Mutating a helical minibinder against a peptidylprolyl isomerase

The target is a eukaryotic peptidylprolyl isomerase, an enzyme of the class that interconverts cis and trans peptide bonds preceding proline.

Target sequence: MIRGHFPVHQRPPVSLPWPHPCVVKTYYSTMGVTIEKITSGDGVNFPKKGDKVTIHYVGTLKADGKKFDSSRDRNEPFETKIGVGKVIRGWDEGVPQLSLGEKARLIITSDYGYGGGGYPPVIPAHADLIFEVELLKIN

Starting sequence of the 74-residue binder: DVRARLEEALREVEALYLRKKREALREGRDLETIKQIFRNFRDSYKEVILEKYGAYSPESEEFVEGRLDEIISQ

The predicted pose of the binder on its target:
Amino acid sequence: MIRGHFPVHQRPPVSLPWPHPCVVKTYYSTMGVTIEKITSGDGVNFPKKGDKVTIHYVGTLKADGKKFDSSRDRNEPFETKIGVGKVIRGWDEGVPQLSLGEKARLIITSDYGYGGGGYPPVIPAHADLIFEVELLKIN
Amino acid sequence: DVRARLEEALREVEALYLRKKREALREGRDLETIKQIFRNFRDSYKEVILEKYGAYSPESEEFVEGRLDEIISQ
Repeated sequence: MIRGHFPVHQRPPVSLPWPHPCVVKTYYSTMGVTIEKITSGDGVNFPKKGDKVTIHYVGTLKADGKKFDSSRDRNEPFETKIGVGKVIRGWDEGVPQLSLGEKARLIITSDYGYGGGGYPPVIPAHADLIFEVELLKIN
Repeated sequence: DVRARLEEALREVEALYLRKKREALREGRDLETIKQIFRNFRDSYKEVILEKYGAYSPESEEFVEGRLDEIISQ
């Protein structure tokens, strides 16, 4: 709701240098997940807390691009309840912002991912993650 | 030998799995979540273990897969 009231309202003057570097991350959330839309969904059906979602995803380590998990490689979509702590926080906060059918890239900081401990050696400590997700079904 | 190295790596994964379960239990979190994470990472754990020792034989793959399934079933 108040998304545009605070630091996000950027109206760069066209004839001036782009604003100072301090606004570079206005569309990156300080909450640890940033969403880059790839393919729009229906724009009306969004998951709510506790909904079952069905998702295809590919997860890669941000540092080197190494794939660590993929539902597409298994040819089997992943189902989970969203918003209730059954998946990493980056998904719990990012996936509800996708509408049905949307394909997006979730860029997730380590504290919204697998944290300082990780799941070595597959997920290193403090690993930032990128998930390319596609929301196939809600409930 | 190769089998002994694979077993050592698998014991490390098992130790991690059990620690993650203990941490989840202590925090009141659902243990099924931990199992699901390891199921999702099963193939990646297999690949990393086999790659580390150059053990790409079908026998080694089957051994590692079976042991990972046993670990996760605990």

Much of the target's site consists of loops, one carrying Gly85 and Lys86, another running from Gly117 and Gly118 through the largely nonpolar Tyr119, Pro120, Pro121, Val122 and Ile123. Strands contribute Tyr57, Phe68, Asp69 and Phe78, and helices add Arg74 and Tyr114. The binder meets this surface with its first two helices and the loop between them.

All structures and binding effects here are computed, and none is measured. Each variant is made from the best design so far, the incumbent, and compared with it.

1. Binder Leu16 to Lys and Thr33 to Gln change a helix 1 residue that rests on target Tyr119 and a helix 2 residue that rests on target Lys86. With both in place, the binder is predicted to fall far short of the incumbent. No reliable complex emerges. Putting a charge where leucine covers an aromatic ring may be costly, though either mutation could be responsible.

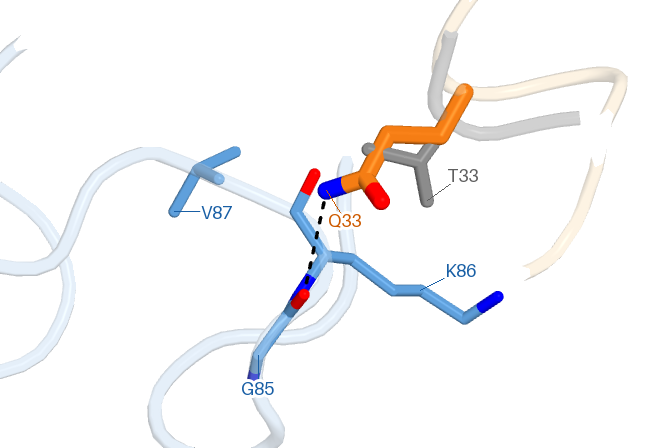
Binder Thr33 to Gln, with the old side chain in gray, the new one in orange, and target Gly85, Lys86 and Val87 in blue. Throughout, dashed lines are the polar contacts of just the one model drawn; the description keeps to bonds found in a majority of the models.

2. Binder Gln36 to Val comes with Tyr45 to Trp, both on helix 2. Gln36 lies against target Phe78, while Tyr45 hydrogen-bonds to the backbone of target Tyr119 and Pro120 and touches Pro121 and Val122. As long as this pair is included, the binder is expected to trail the incumbent badly. Its position on the target is uncertain. Tryptophan is larger and lacks the hydroxyl, so it probably cannot reproduce tyrosine's fit to the loop backbone.

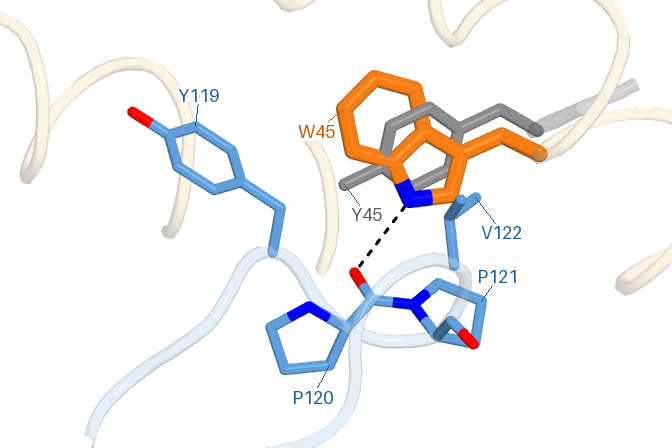
Binder Tyr45 to Trp, beside target Tyr119, Pro120, Pro121 and Val122.

3. Binder Gln36 to Met alters the contact with target Phe78, and Phe41 to Asp replaces a helix 2 ring seated among target Phe68, Asp69, Tyr114, Tyr119, Val122 and Ile123. This variant is predicted to leave the binder far less able to bind than the incumbent. It cannot be placed with confidence. I suspect the aspartate, which would bring a carboxylate into a mostly nonpolar pocket next to the target's own Asp69.

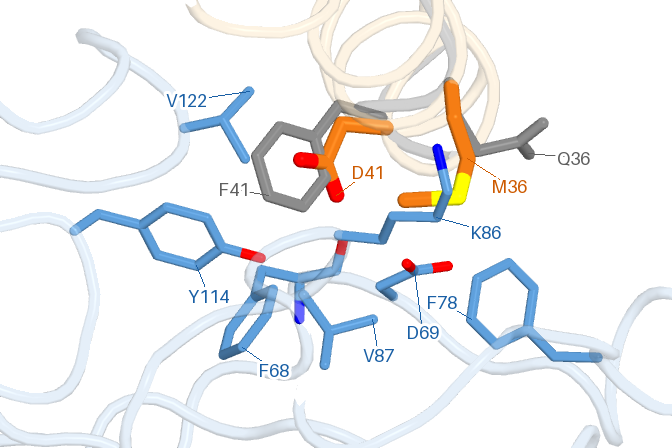
Binder Phe41 to Asp and Gln36 to Met, overlaid on the earlier design's pose, with target Phe68, Asp69, Phe78 and Tyr114.

4. Binder Ile37 to Lys and Phe41 to Ile change successive turns of helix 2, where Ile37 touches target Tyr119 and Phe41 fills the adjoining pocket. Predicted affinity stands far below the incumbent's, with no trustworthy binding geometry. Lysine would put a charge against the tyrosine, and isoleucine, branched close to the backbone, may fit the pocket poorly.

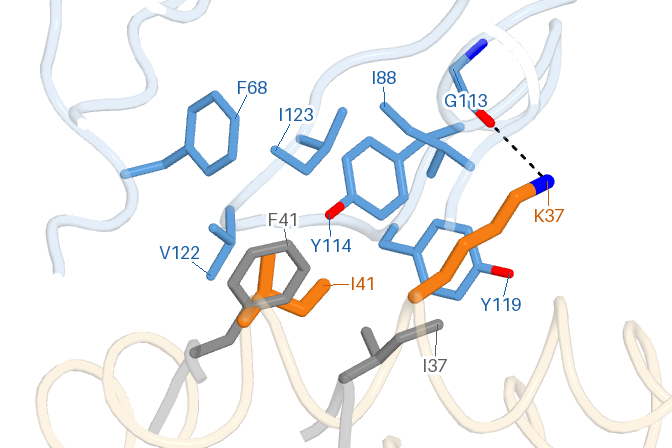
Binder Phe41 to Ile and Ile37 to Lys, near target Phe68, Tyr114, Tyr119 and Ile123.

5. Binder Phe41 to Tyr adds a hydroxyl to the ring in the pocket, and Glu51 to Arg reverses a helix 2 charge that only grazes target Lys66. With these mutations, the modelled binder does far worse than the incumbent. There is no dependable complex to inspect. The hydroxyl may be crowded or lack a partner, and arginine may be repelled by the lysine, but the pair cannot separate these effects.

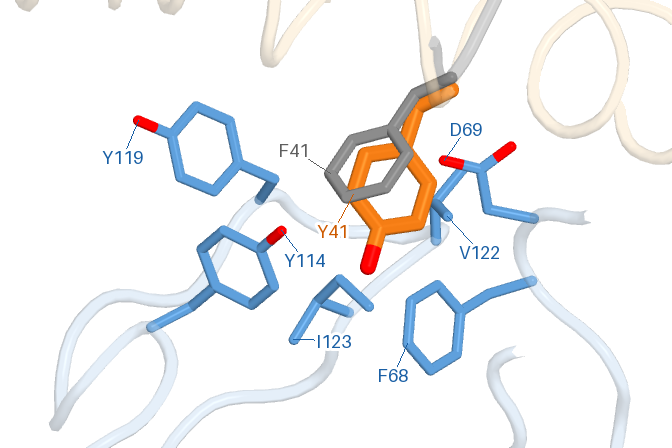
Binder Phe41 to Tyr, overlaid on the earlier design's pose, among target Phe68, Asp69, Tyr114 and Tyr119.

6. Binder Ile34 to Trp and Val48 to Met enlarge two helix 2 residues, the first brushing target Tyr119 and the second sitting on Pro121. As long as it carries both, the binder is expected to underperform the incumbent by a wide margin. Its placement is unresolved. Both positions stay hydrophobic, so size or shape seems the likelier problem.

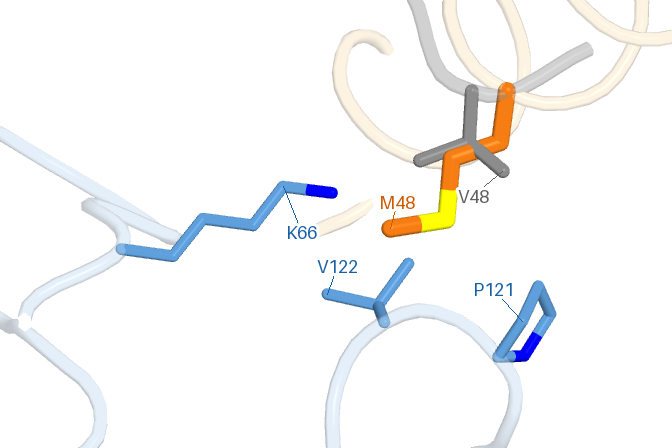
Binder Val48 to Met, with target Lys66, Pro121 and Val122.

7. Binder Asn40 to Arg accompanies Phe41 to Val. Asn40, next to the pocket residue on helix 2, lightly touches target Tyr57, Asp69, Arg74 and Phe78. The variant is predicted to be much less able to bind than the incumbent. Arg40 forms a salt bridge with target Asp69 and leans on Phe78, but Val41 only skims the pocket. Binder Gln36 also leaves target Phe78, and binder Val48 leaves target Pro121. Valine looks too short, and the new salt bridge apparently cannot repay the lost packing.

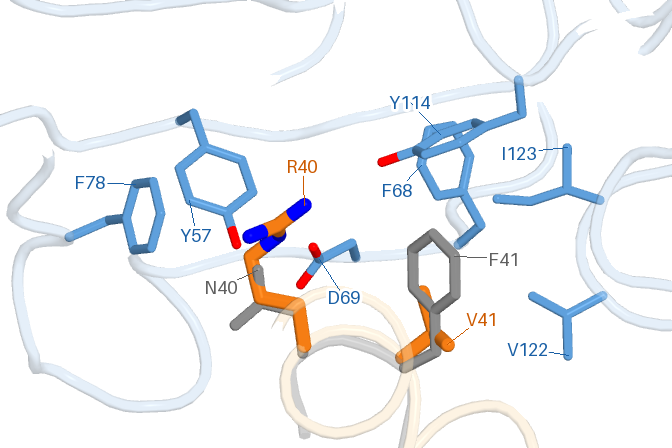
Binder Phe41 to Val and Asn40 to Arg, with target Tyr57, Phe68, Asp69, Phe78 and Val122.

8. Binder Phe41 to Met and Val48 to Arg replace the pocket ring and the valine against target Pro121. Computed affinity lies far below that of the incumbent, and no convincing arrangement is found. Methionine is nonpolar but has flexibility to lose on binding, while a long, charged arginine seems a poor partner for proline. Either could contribute.

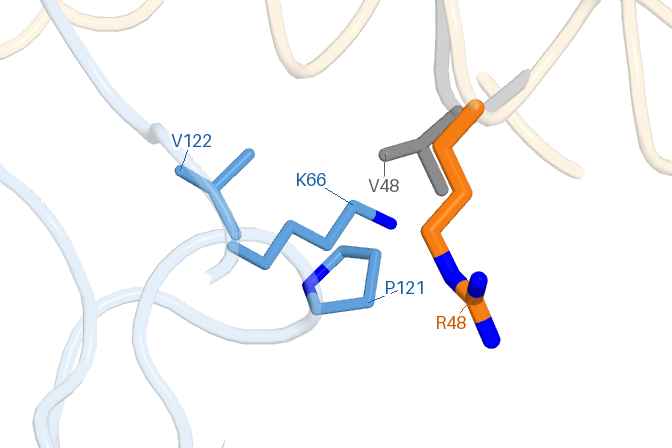
Binder Val48 to Arg, overlaid on the earlier design's pose, near target Lys66, Pro121 and Val122.

9. Binder Lys20 to Asn and Ser44 to Met both involve contacts with the target's main chain. Lys20, on helix 1, hydrogen-bonds to target Gly118 and lies along Tyr119; Ser44, on helix 2, hydrogen-bonds to target Phe68 and touches Val122. With these mutations in place, the binder is predicted to lag far behind the incumbent. Its new contacts cannot be assigned. Asparagine probably lacks lysine's reach, and methionine puts bulk where a small hydroxyl fits.

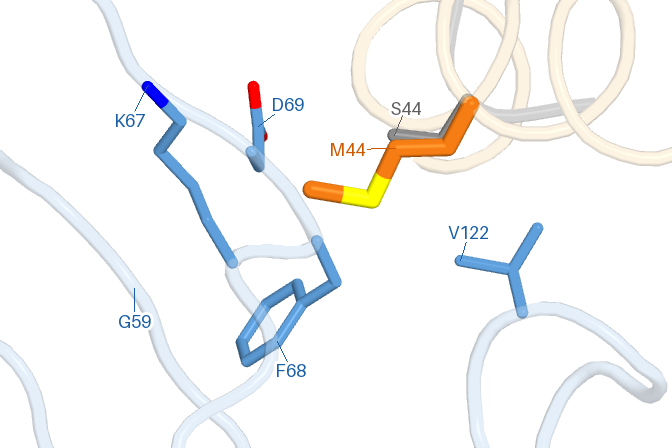
Binder Ser44 to Met, overlaid on the earlier design's pose, beside target Lys67, Phe68, Asp69 and Val122.

10. Binder Thr33 to Asp changes the residue against target Lys86, and Asn40 to Phe the one loosely bordering target Tyr57, Asp69, Arg74 and Phe78. As long as both are present, binding is expected to be far weaker than the incumbent's. Asp33 makes no salt bridge with the lysine and merely brushes target Gly85. Phe40 settles against target Asp69, which binder Phe41 no longer packs against, and binder Gln36 loses target Phe78. The added ring may disturb its neighbours while gaining little from an acidic partner.

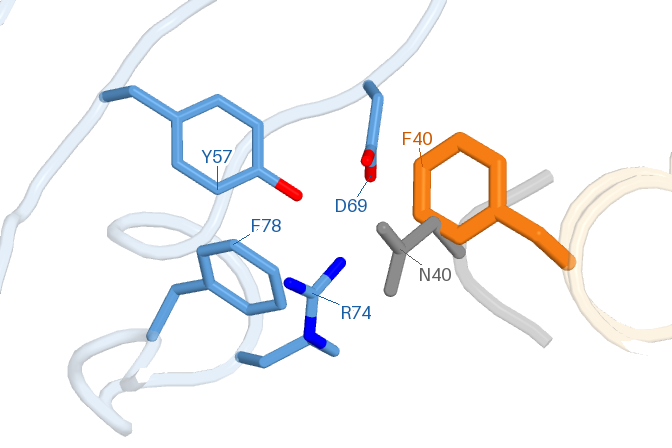
Binder Asn40 to Phe, with target Tyr57, Asp69, Arg74 and Phe78.

11. Binder Ile37 to Tyr changes a contact with target Tyr119, and Tyr45 to Val replaces the residue bonded to the backbone of target Tyr119 and Pro120. The computation has this variant far less able to bind than the incumbent, without a well-defined complex. Valine has neither the reach nor the hydroxyl of Tyr45, and a ring at binder position 37 may crowd the target loop.

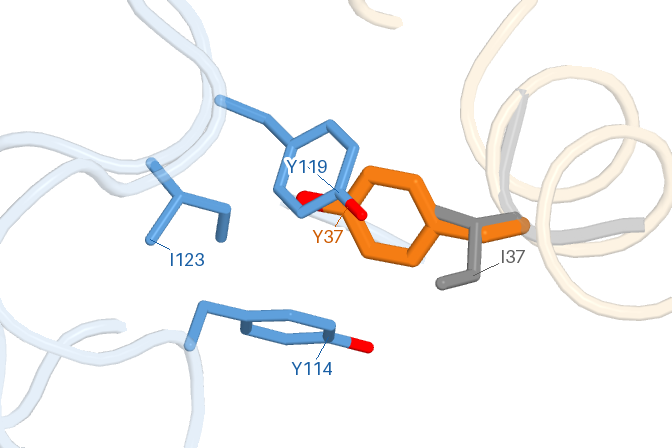
Binder Ile37 to Tyr, overlaid on the earlier design's pose, near target Tyr114, Tyr119 and Ile123.

12. Binder Lys20 to Ser shortens the side chain reaching target Gly118 and Tyr119, while Asn40 to Trp enlarges one that grazes the patch around target Asp69 and Phe78. Predicted affinity falls far below the incumbent's, and the binding mode is uncertain. Serine is unlikely to span the distance to the glycine backbone, and the indole may be hard to accommodate.

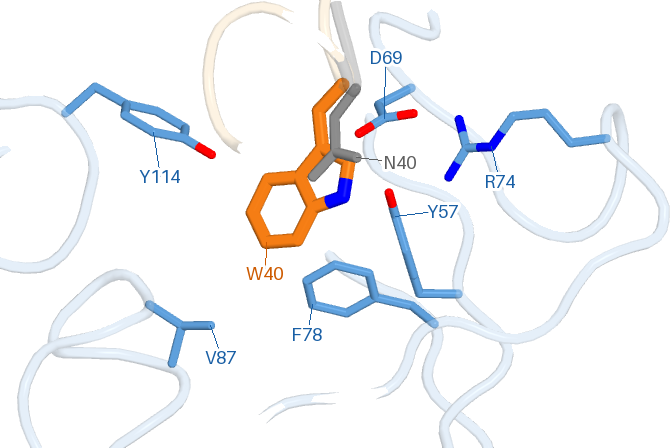
Binder Asn40 to Trp, overlaid on the earlier design's pose, among target Tyr57, Asp69, Arg74 and Phe78.

13. Binder Asp30 to Glu lengthens the loop residue that forms a salt bridge with target Lys86, and Gln36 to Lys changes the partner of target Phe78. With both in place, the binder is predicted to underperform the incumbent. Neither new side chain keeps a lasting contact with the target, and binder Phe41 loses its packing against target Asp69. Keeping the negative charge does not preserve the salt bridge here, perhaps because length matters or because the new lysine disturbs the local charge balance.

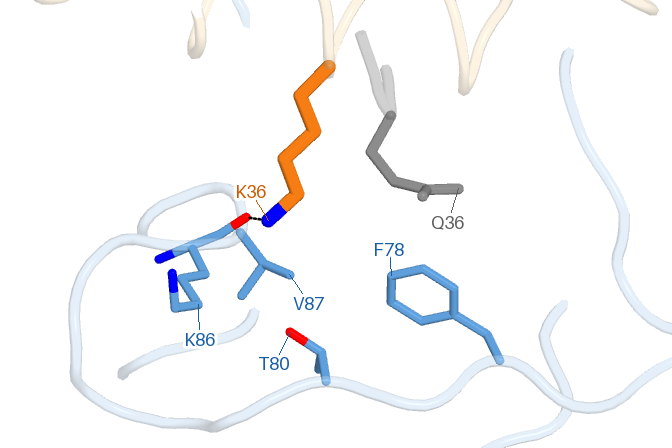
Binder Gln36 to Lys, with target Phe78, Thr80, Lys86 and Val87.

14. Binder Leu25 to Glu affects a helix 1 residue with no persistent target contact, and Ile34 to Met one that just reaches target Tyr119. As long as this pair is included, the binder is expected to bind less well than the incumbent. Neither replacement engages the target steadily, and binder Gln36 comes off target Phe78. The direct contacts explain little, though a shift in the binder's helices is possible.

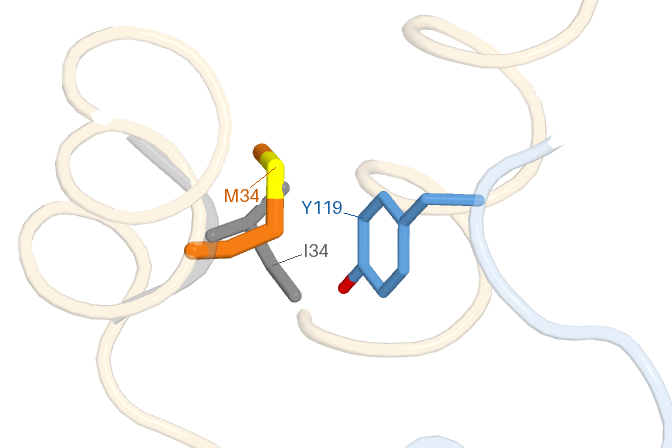
Binder Ile34 to Met, beside target Tyr119.

15. Binder Thr33 to Val and Phe38 to Met change helix 2 residues lying against target Lys86 and Tyr119, respectively. The variant is predicted to be better able to bind, and it becomes the incumbent, carrying both mutations forward. Each new residue keeps its predecessor's partner, so the contacts alone do not explain the gain. Valine, shaped like threonine but nonpolar, may suit the lysine's aliphatic stem, and methionine may adapt more readily to the tyrosine ring. Neither can be credited alone.

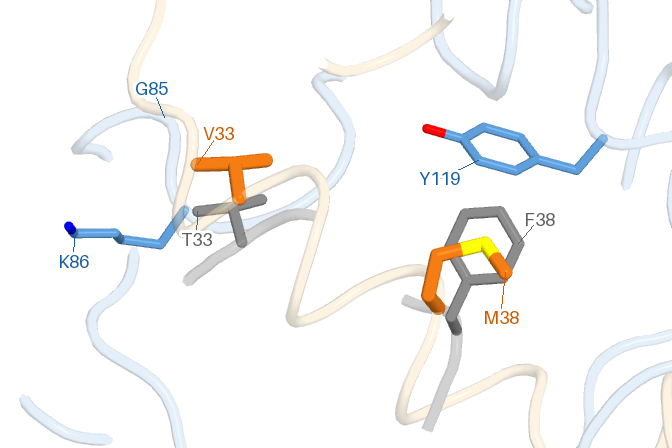
Binder Thr33 to Val and Phe38 to Met, with target Gly85, Lys86 and Tyr119.

16. Binder Asp30 to Leu and Tyr45 to Thr replace the salt-bridge partner of target Lys86 and the ring that lies along the target loop from Tyr119 to Val122. Modelled affinity stands far below that of the new incumbent. No credible docking emerges. Leucine cannot pair with a charge, and threonine's hydroxyl probably sits too close to the helix to reach the target backbone.

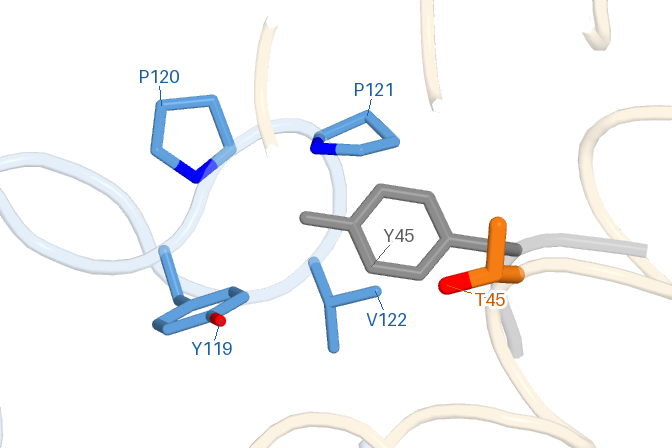
Binder Tyr45 to Thr, near target Tyr119, Pro120, Pro121 and Val122.

17. Binder Leu31 to Val changes a helix 2 residue with no stable target contact, and Phe41 to Leu changes the ring among target Phe68, Asp69, Tyr114, Tyr119, Val122 and Ile123. With these in place, the binder is predicted to outperform the incumbent by a wide margin, and both mutations are kept. Val31 still has no lasting contact, while Leu41 packs against target Phe68, Tyr119 and Ile123. Leucine favors a helix and branches farther out than valine or isoleucine, so it may seat more comfortably despite a narrower footprint than phenylalanine's. An indirect contribution from Val31 remains possible.

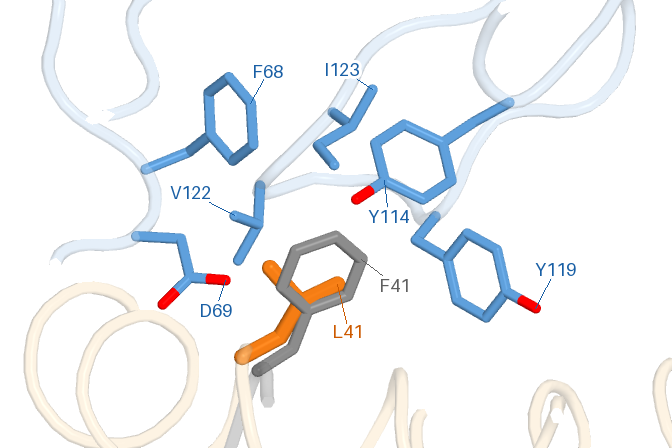
Binder Phe41 to Leu, among target Phe68, Asp69, Tyr114, Tyr119, Val122 and Ile123.

18. Binder Ile37 to Ala and Val48 to Ala shorten two nonpolar side chains. In the current incumbent, Ile37 touches target Tyr114 as well as Tyr119, and Val48 rests on target Pro121. As long as both alanines are included, the binder is expected to fall well short of the incumbent, a large loss. Ala37 still meets those tyrosines, but Ala48 loses steady contact. The likely cost is buried nonpolar surface, at the proline and perhaps also at the tyrosines.

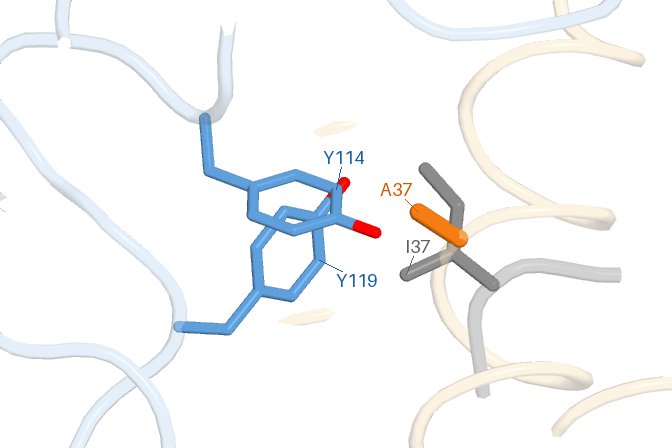
Binder Ile37 to Ala, with target Tyr114 and Tyr119.

19. Binder Ser44 to Tyr and Tyr45 to Leu alter adjacent residues. Ser44 bonds to the backbone of target Phe68 and touches Val122, while Tyr45 bonds to the backbone of target Tyr119 and Pro120 and packs along that loop through Val122. This variant is predicted to leave the binder far less able to bind than the incumbent. Its orientation is not reliably defined. Leucine cannot supply the side-chain hydrogen bonds, and tyrosine is probably too large for the serine's place.

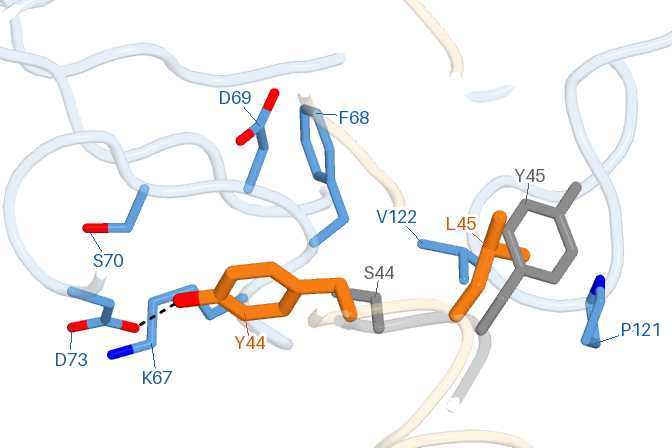
Binder Ser44 to Tyr and Tyr45 to Leu, near target Phe68, Asp69, Pro121 and Val122.

The best design overall is variant 17, which combines Leu31 to Val, Thr33 to Val, Phe38 to Met and Phe41 to Leu. It is predicted to bind far better than the starting design, and its interface is modelled with confidence.

Final sequence: DVRARLEEALREVEALYLRKKREALREGRDVEVIKQIMRNLRDSYKEVILEKYGAYSPESEEFVEGRLDEIISQ

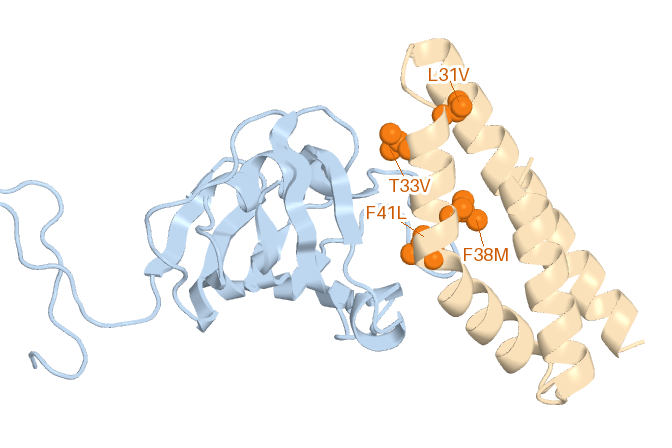
The whole final complex, with the target in pale blue, the binder in pale orange, and side chains that differ from the start as orange spheres.

The predictions favor a binder that surrounds target Tyr119 with medium-sized nonpolar side chains, here Leu16, Ile37, Met38 and Leu41, and extends that surface to target Pro121 with Val48. Every mutation comes paired with another, so preferences at single positions are inferences. At binder position 41, leucine features in the best design and phenylalanine is workable, whereas variants containing Asp, Ile, Tyr, Val or Met all fare far worse.

Around this core, the predictions favor keeping the hydrogen bonds to the target backbone: a long Lys20 for target Gly118, a small Ser44 for target Phe68, and the ring and hydroxyl of Tyr45 for target Tyr119 and Pro120. Target Lys86 appears well served by binder Asp30 for its charge and a compact Val33 for packing. Binder Gln36 against target Phe78 also looks worth preserving, since several poorer variants lose that contact. What they disfavor is new charge on the nonpolar face, extra bulk at binder positions 34, 40, 44 and 48, trimming positions 37 and 48 together to alanine, and giving up the side chains that reach the target's backbone.